Student: How does a minibinder cover a surface that mixes greasy side chains with charged ones? That is the problem at this site on a bacterial Toprim domain-containing protein.

The target is: MILTEGFFDVAKLVEAGCRNVVALMGNAVSGEQIERLVRIQTLVRFPQILLFLDRDQAGLTGAQQVREQLSHHGLSVTVFDWNQLVPLNGQGAQPIPESIQDPADMSLEQLRALRRQGIL

The starting binder, 76 residues long, is: SEKEAALRFLRAAKRLYEELSEEEVLEDYLVTLLLASQFRGFEGKYDKIEEVYEKGYSKEEILKDIDDLIAEAEAA

Here is the predicted structure of the unmutated complex.
């Protein structure tokens, strides 16, 4: 399962073929959202939640806080690493350009590459 | 706009579902309903999650149901 900040992030990830994508509608999580995520986990078997929030300081700080809150409720959570290198077909691993500041900024080709690696 | 985002995501989900297995479509549709419940006027879609799960909607039923969601979003 992938958690993003906004609906346009969700739309872009689903267009790239990602499954089980939901928006937090921000960079924090409410008690009602936690309850619903715990509930949906009982119905859908996903091994981990990937927090894929915006690349700015508020998103990065929020991701760590959301990870702690969700983990406290028994959810297995990882945070997307904006500093990771992404290999493209026929090329070596490349950094994610700084011009990309949220999941919706990524091209379909970049998102598909991340999916092939099992990161998405 | 919220309407534009909803239509874009629902249409993309429908296209994805056409290529997925029955089980994969059912599981993803439960998450799709969770997301849809966050749109203004769609809050009741959260309650539909349990119905879809308990009845075990077929892929055909889900594709019809998502068409109804798209129509509701277009009319909103």
């Amino acid at each position: 399962m992938i958690l993003t900040e906004g609906f346009f992030d969700v739309a872009k990830l689903v267009e790239a073929g990602c499954r089980n994508v939901v928006a937090l509608m921000g960079n924090a999580v409410s008690g009602e959202q936690i309850e619903r995520l715990v509930r949906i986990q009982t119905l859908v078997r996903f091994p981990q939640i990937l927090l894929f929030l915006d690349r700015d300081q508020a998103g990065l700080t929020g991701a760590q806080q959301v990870r702690e809150q969700l983990s406290h409720h028994g959810l297995s959570v990882t945070v997307f690493d904006w500093n990771q290198l992404v290999p493209l077909n026929g090329q070596g691993a490349q950094p994610i350009p700084e011009s990309i500041q949220d999941p919706a900024d990524m091209s379909l080709e970049q998102l598909r590459a991340l999916r092939r690696q099992g990161i998405l | 706009s919220e309407k534009e985002a909803a239509l874009r995501f629902l249409r993309a989900a429908k296209r994805l579902y056409e290529e997925l297995s029955e089980e994969e479509v059912l599981e993803d549709y439960l998450v799709t309903l969770l997301l849809a419940s966050q749109f203004r006027g769609f809050e009741g879609k959260y309650d539909k999650i349990e119905e879809v799960y308990e009845k075990g909607y077929s892929k055909e039923e889900i594709l019809k149901d998502i068409d109804d969601l798209i129509a509701e979003a277009e009319a909103a």

Tutor: It has to bury nonpolar surface while leaving charges a partner or access to water. The structures here are modeled, so every effect on binding is a prediction, not a measurement. Each step mutates the template, the best binder so far, and replaces it only by improving on it.

Student: What does D28I do?

Tutor: It is expected to hurt. Asp28, in binder helix 2, lies against target Arg19 and hydrogen-bonds to the backbone of target Asn20. Isoleucine keeps the first contact but cannot make that bond, which probably matters at this polar loop.

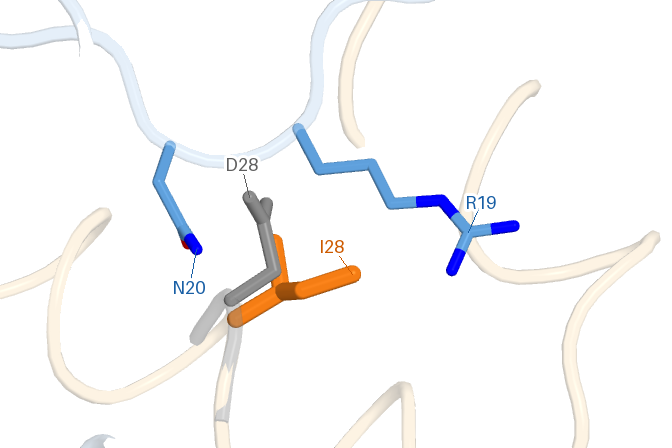
D28I beside target Arg19 and Asn20, with the old side chain gray, the new one orange and target residues blue. In every panel, a dashed line is a polar contact in that particular model; the text goes by what most predictions agree on, which may be fewer bonds.

Student: And E4K/R8K, in helix 1?

Tutor: The pair is expected to hurt. Binder Arg8 touches target Ala11 and forms a salt bridge with Glu15, whereas the shorter lysine keeps only Ala11. Position 4 loses just a glancing contact, so the missing bridge is the likelier cause.

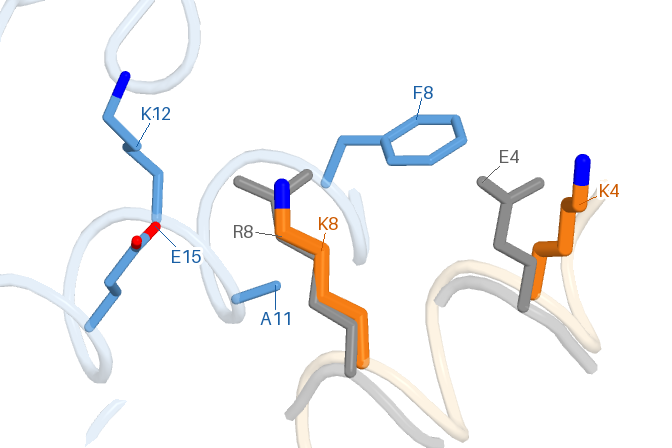
E4K/R8K with target Phe8, Ala11, Lys12 and Glu15.

Student: What about L20M/L35I?

Tutor: This step is expected to hurt badly. The binder's loop residue Leu20 rests on target Arg19, and its helix 2 residue Leu35 on target Phe7, Val10, Val22 and Ala23. The mutant cannot be placed reliably, leaving the cause open.

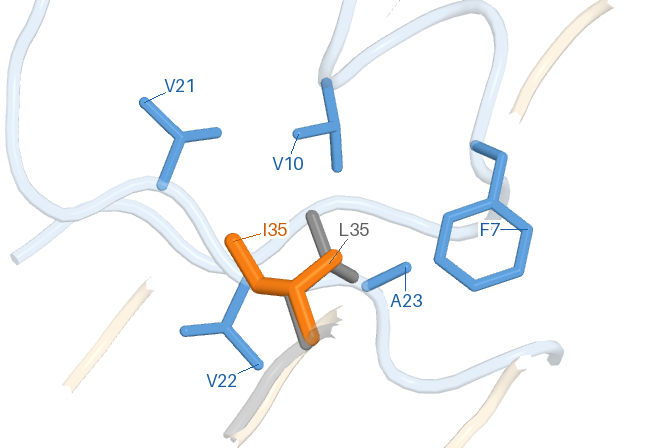
L35I among target Phe7, Val10, Val22 and Ala23.

Student: How does Y46M fare?

Tutor: Expect it to hurt greatly. Tyr46, in binder helix 3, lies against target Arg36. No dependable complex emerges with methionine; perhaps a flat ring supports arginine better than a flexible chain does.

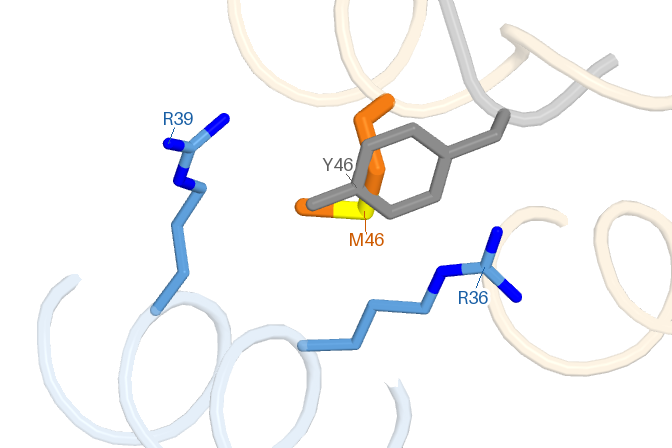
Y46M near target Arg36 and Arg39.

Student: And F39Y/Y53L?

Tutor: Together they are expected to hurt. Binder loop position 39 still meets target Phe7, and helix 3 position 53 still meets target Leu43. Other binder residues lose contacts with target Phe7, Ile40 and Val44, suggesting a shifted fit.

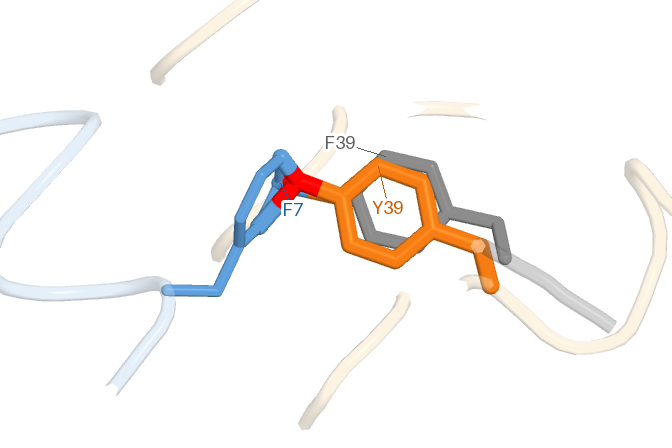
F39Y beside target Phe7.

Student: What happens with E24N/D28V?

Tutor: It is expected to hurt severely, and the binding geometry becomes uncertain. Both acids sit against target Arg19, with binder Glu24 forming a salt bridge. Removing them plausibly deprives that positive charge of partners.

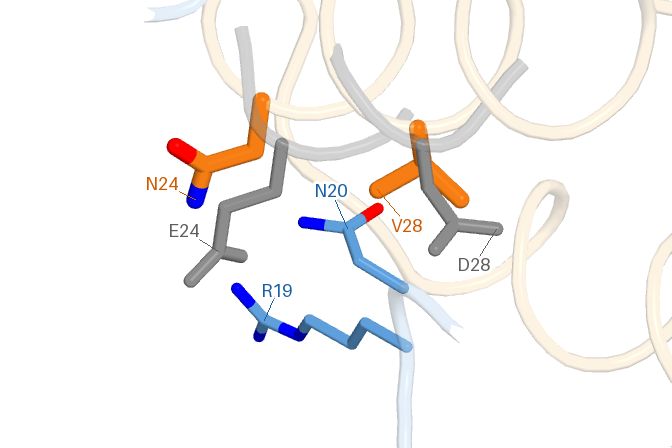
E24N/D28V with target Arg19 and Asn20.

Student: What about E27M, in helix 2?

Tutor: Methionine is expected to hurt a great deal. Binder Glu27 touches target Val44, which might seem to invite a nonpolar replacement, yet the mutant has no reliable placement. The contacts don't explain why.

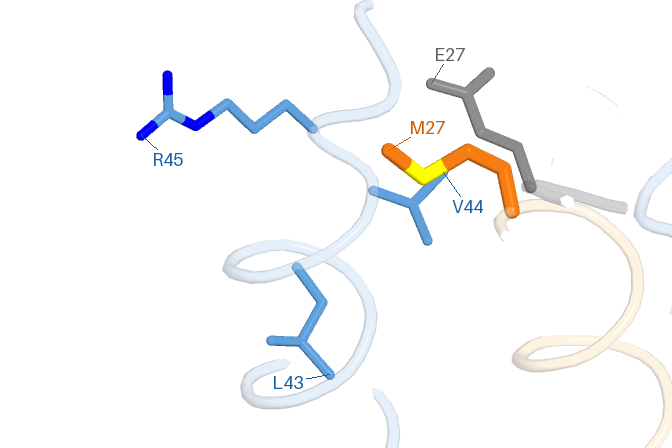
E27M near target Leu43, Val44 and Arg45.

Student: And E24D?

Tutor: It is expected to make little difference, so the template keeps Glu24. The shorter acid still forms the salt bridge with target Arg19, suggesting that charge matters more than reach here.

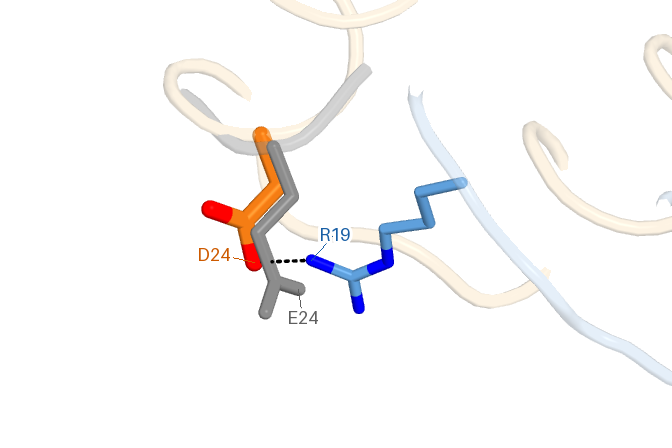
E24D beside target Arg19.

Student: What does F9H do?

Tutor: That mutation is expected to hurt. Phe9, in binder helix 1, touches target Ala11, and histidine adds Phe7, Val10 and Val14. These neighbors are all nonpolar, so they may poorly repay histidine for the water it gives up.

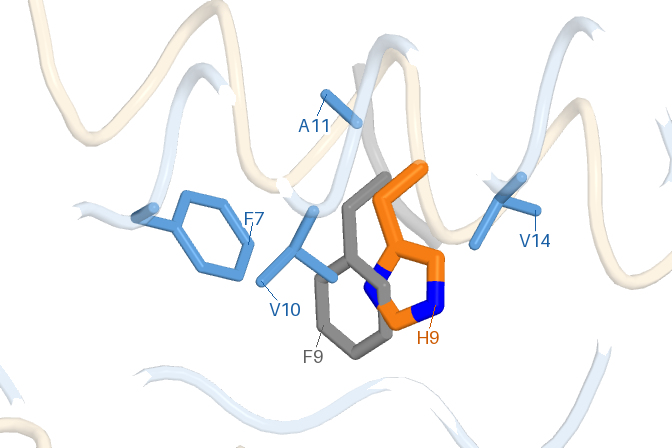
F9H among target Phe7, Val10, Ala11 and Val14.

Student: How about S1A/I49V?

Tutor: Expect this pair to hurt. Binder position 1 only grazes target Phe8 either way. In helix 3, Ile49 rests on target Ile40, while valine, one carbon smaller, merely brushes target Leu43. That lost packing may be responsible.

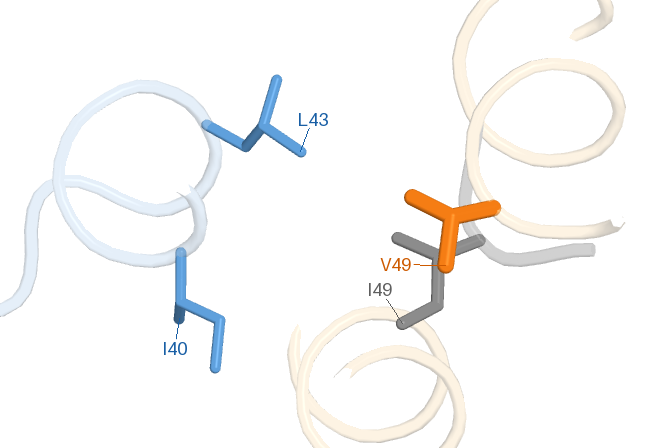
I49V with target Ile40 and Leu43.

Student: And L35A?

Tutor: It is expected to help, and it enters the template. Of leucine's target partners, alanine keeps only Val22. However, binder Val31 gains target Val44, and binder Asp28 trades its backbone hydrogen bond for a salt bridge with target Arg19. Less bulk may let helix 2 settle more favorably.

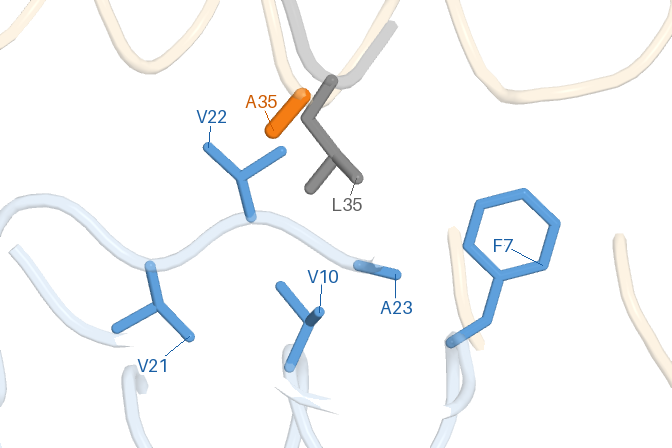
L35A among target Phe7, Val10, Val22 and Ala23.

Student: What comes of Q38I?

Tutor: It is expected to hurt sharply. Gln38, in binder helix 2, touches target Phe7 and hydrogen-bonds to the backbone of Ala23. Isoleucine lacks that amide and branches near its own backbone, but without a trustworthy complex either explanation is tentative.

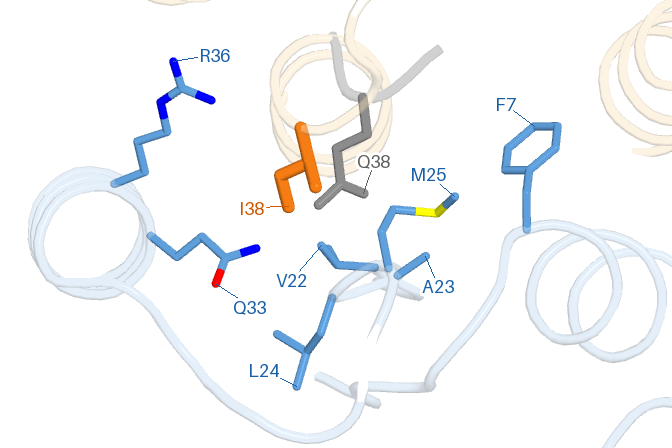
Q38I with target Phe7, Val22, Ala23 and Met25.

Student: And Q38M/F39L?

Tutor: This combination is expected to help, and both mutations carry forward. Binder Met38 gives up glutamine's contacts to lie against target Val22, Met25 and Gln33, while binder Leu39 retains target Phe7. The hydrogen bond thus seems dispensable, though neither mutation can take sole credit.

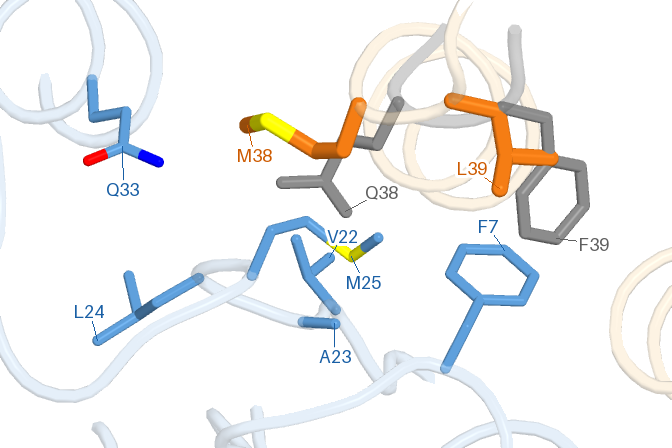
Q38M/F39L with target Phe7, Val22, Met25 and Gln33.

Student: What about M38F/I49A?

Tutor: Expect it to hurt substantially. Binder Phe38 exchanges target Met25 for Leu24 and Arg36, and binder Ala49 loses target Ile40. The binder's Leu30 and Leu34 also shed contacts. Crowding at one position, a gap at the other, or both could explain it.

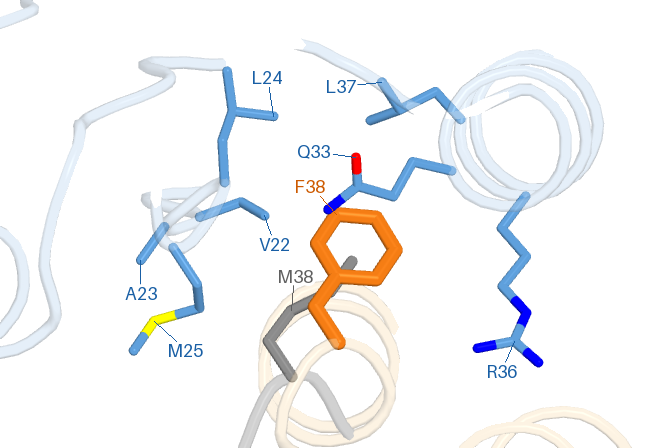
M38F among target Val22, Leu24, Met25, Gln33 and Arg36.

Student: How does E27P/E50D fare?

Tutor: The step is expected to help, giving a new template. Binder Pro27 keeps target Val44, Asp50 keeps the salt bridge to target Arg39, and binder Asp28 gains a hydrogen bond to target Asn20. Proline might reshape the early part of helix 2, but its effect isn't isolated.

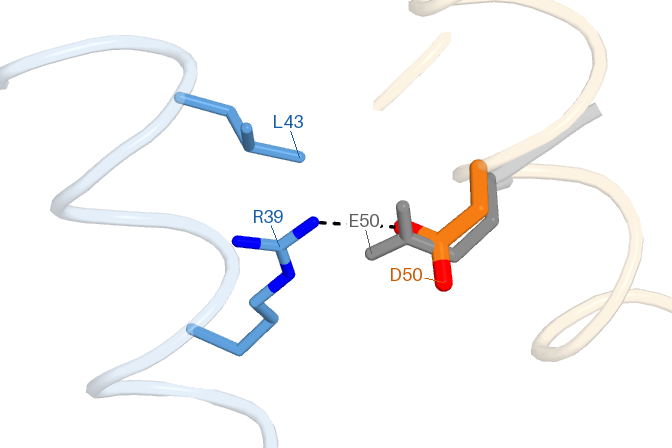
E50D near target Arg39 and Leu43.

Student: And M38I?

Tutor: Isoleucine is expected to hurt badly. It keeps target Met25 but swaps Val22 for Phe7 and Ala23. Since Q38I also fares poorly, this position may need a long, unbranched side chain.

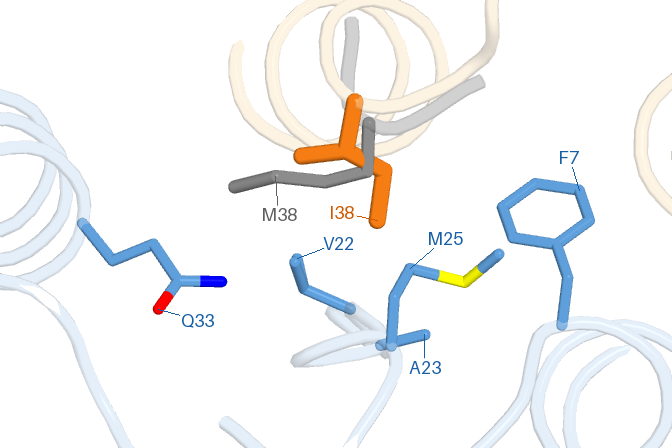
M38I with target Phe7, Val22, Ala23 and Met25.

Student: What does F9Y/Y53F do?

Tutor: It is expected to hurt. In this template Phe9 touches target Phe7, Val10, Ala11 and Val14, as does tyrosine, and binder Phe53 keeps target Leu43. The unchanged contacts offer no explanation, though burying a hydroxyl at position 9 could be costly.

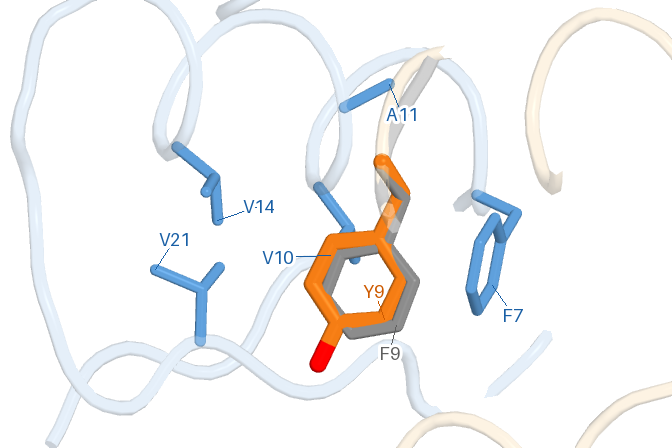
F9Y among target Phe7, Val10, Ala11 and Val14.

Student: And A13G/Y53F?

Tutor: These mutations are expected to hurt. Binder position 13 still grazes target Val14 and position 53 still meets target Leu43, but binder Leu16 loses target Gly17. Glycine may loosen helix 1, although Y53F, shared with the previous step, could also contribute.

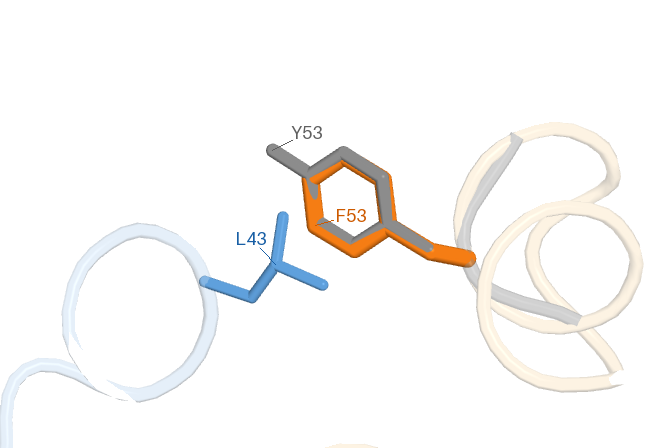
Y53F beside target Leu43.

Student: Where does that leave the template?

Tutor: The best design carries E27P/L35A/Q38M/F39L/E50D. Together these are expected to help greatly relative to the start, and the interface is predicted with confidence.

Its sequence is: SEKEAALRFLRAAKRLYEELSEEEVLPDYLVTLLAASMLRGFEGKYDKIDEVYEKGYSKEEILKDIDDLIAEAEAA

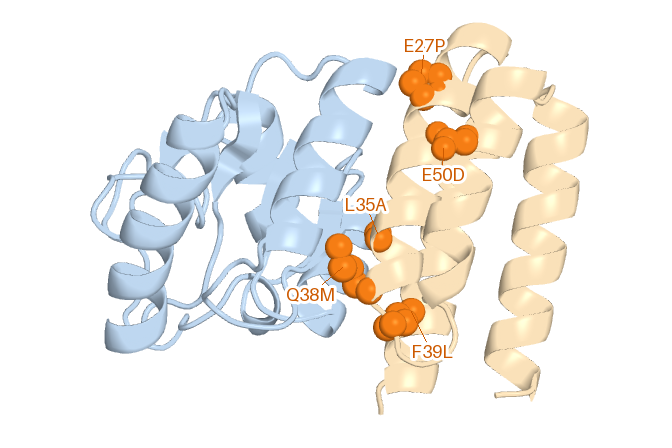
The final complex, with the target pale blue, the binder pale orange and side chains that differ from the start as orange spheres.

Student: So what does this target want from a binder?

Tutor: The predictions favor a nonpolar center with carefully sized side chains. Binder Phe9 covers the target helix from Phe7 to Val14, while a small Ala35 and a flexible Met38 meet target Val22, with Leu39 against target Phe7. Binder Pro27, Leu30, Val31, Leu34, Ile49 and Tyr53 cover the patch around target Ile40, Leu43 and Val44, and binder Tyr46 offers target Arg36 a ring.

Around that center, they favor complementary charges: binder Arg8 for target Glu15, acids at 24 and 28 for target Arg19, and an acid at 50 for target Arg39. They argue against removing the acids beside Arg19, putting a polar ring at 9, isoleucine at 38 or methionine at 27 or 46, and, less certainly, shrinking Ile49.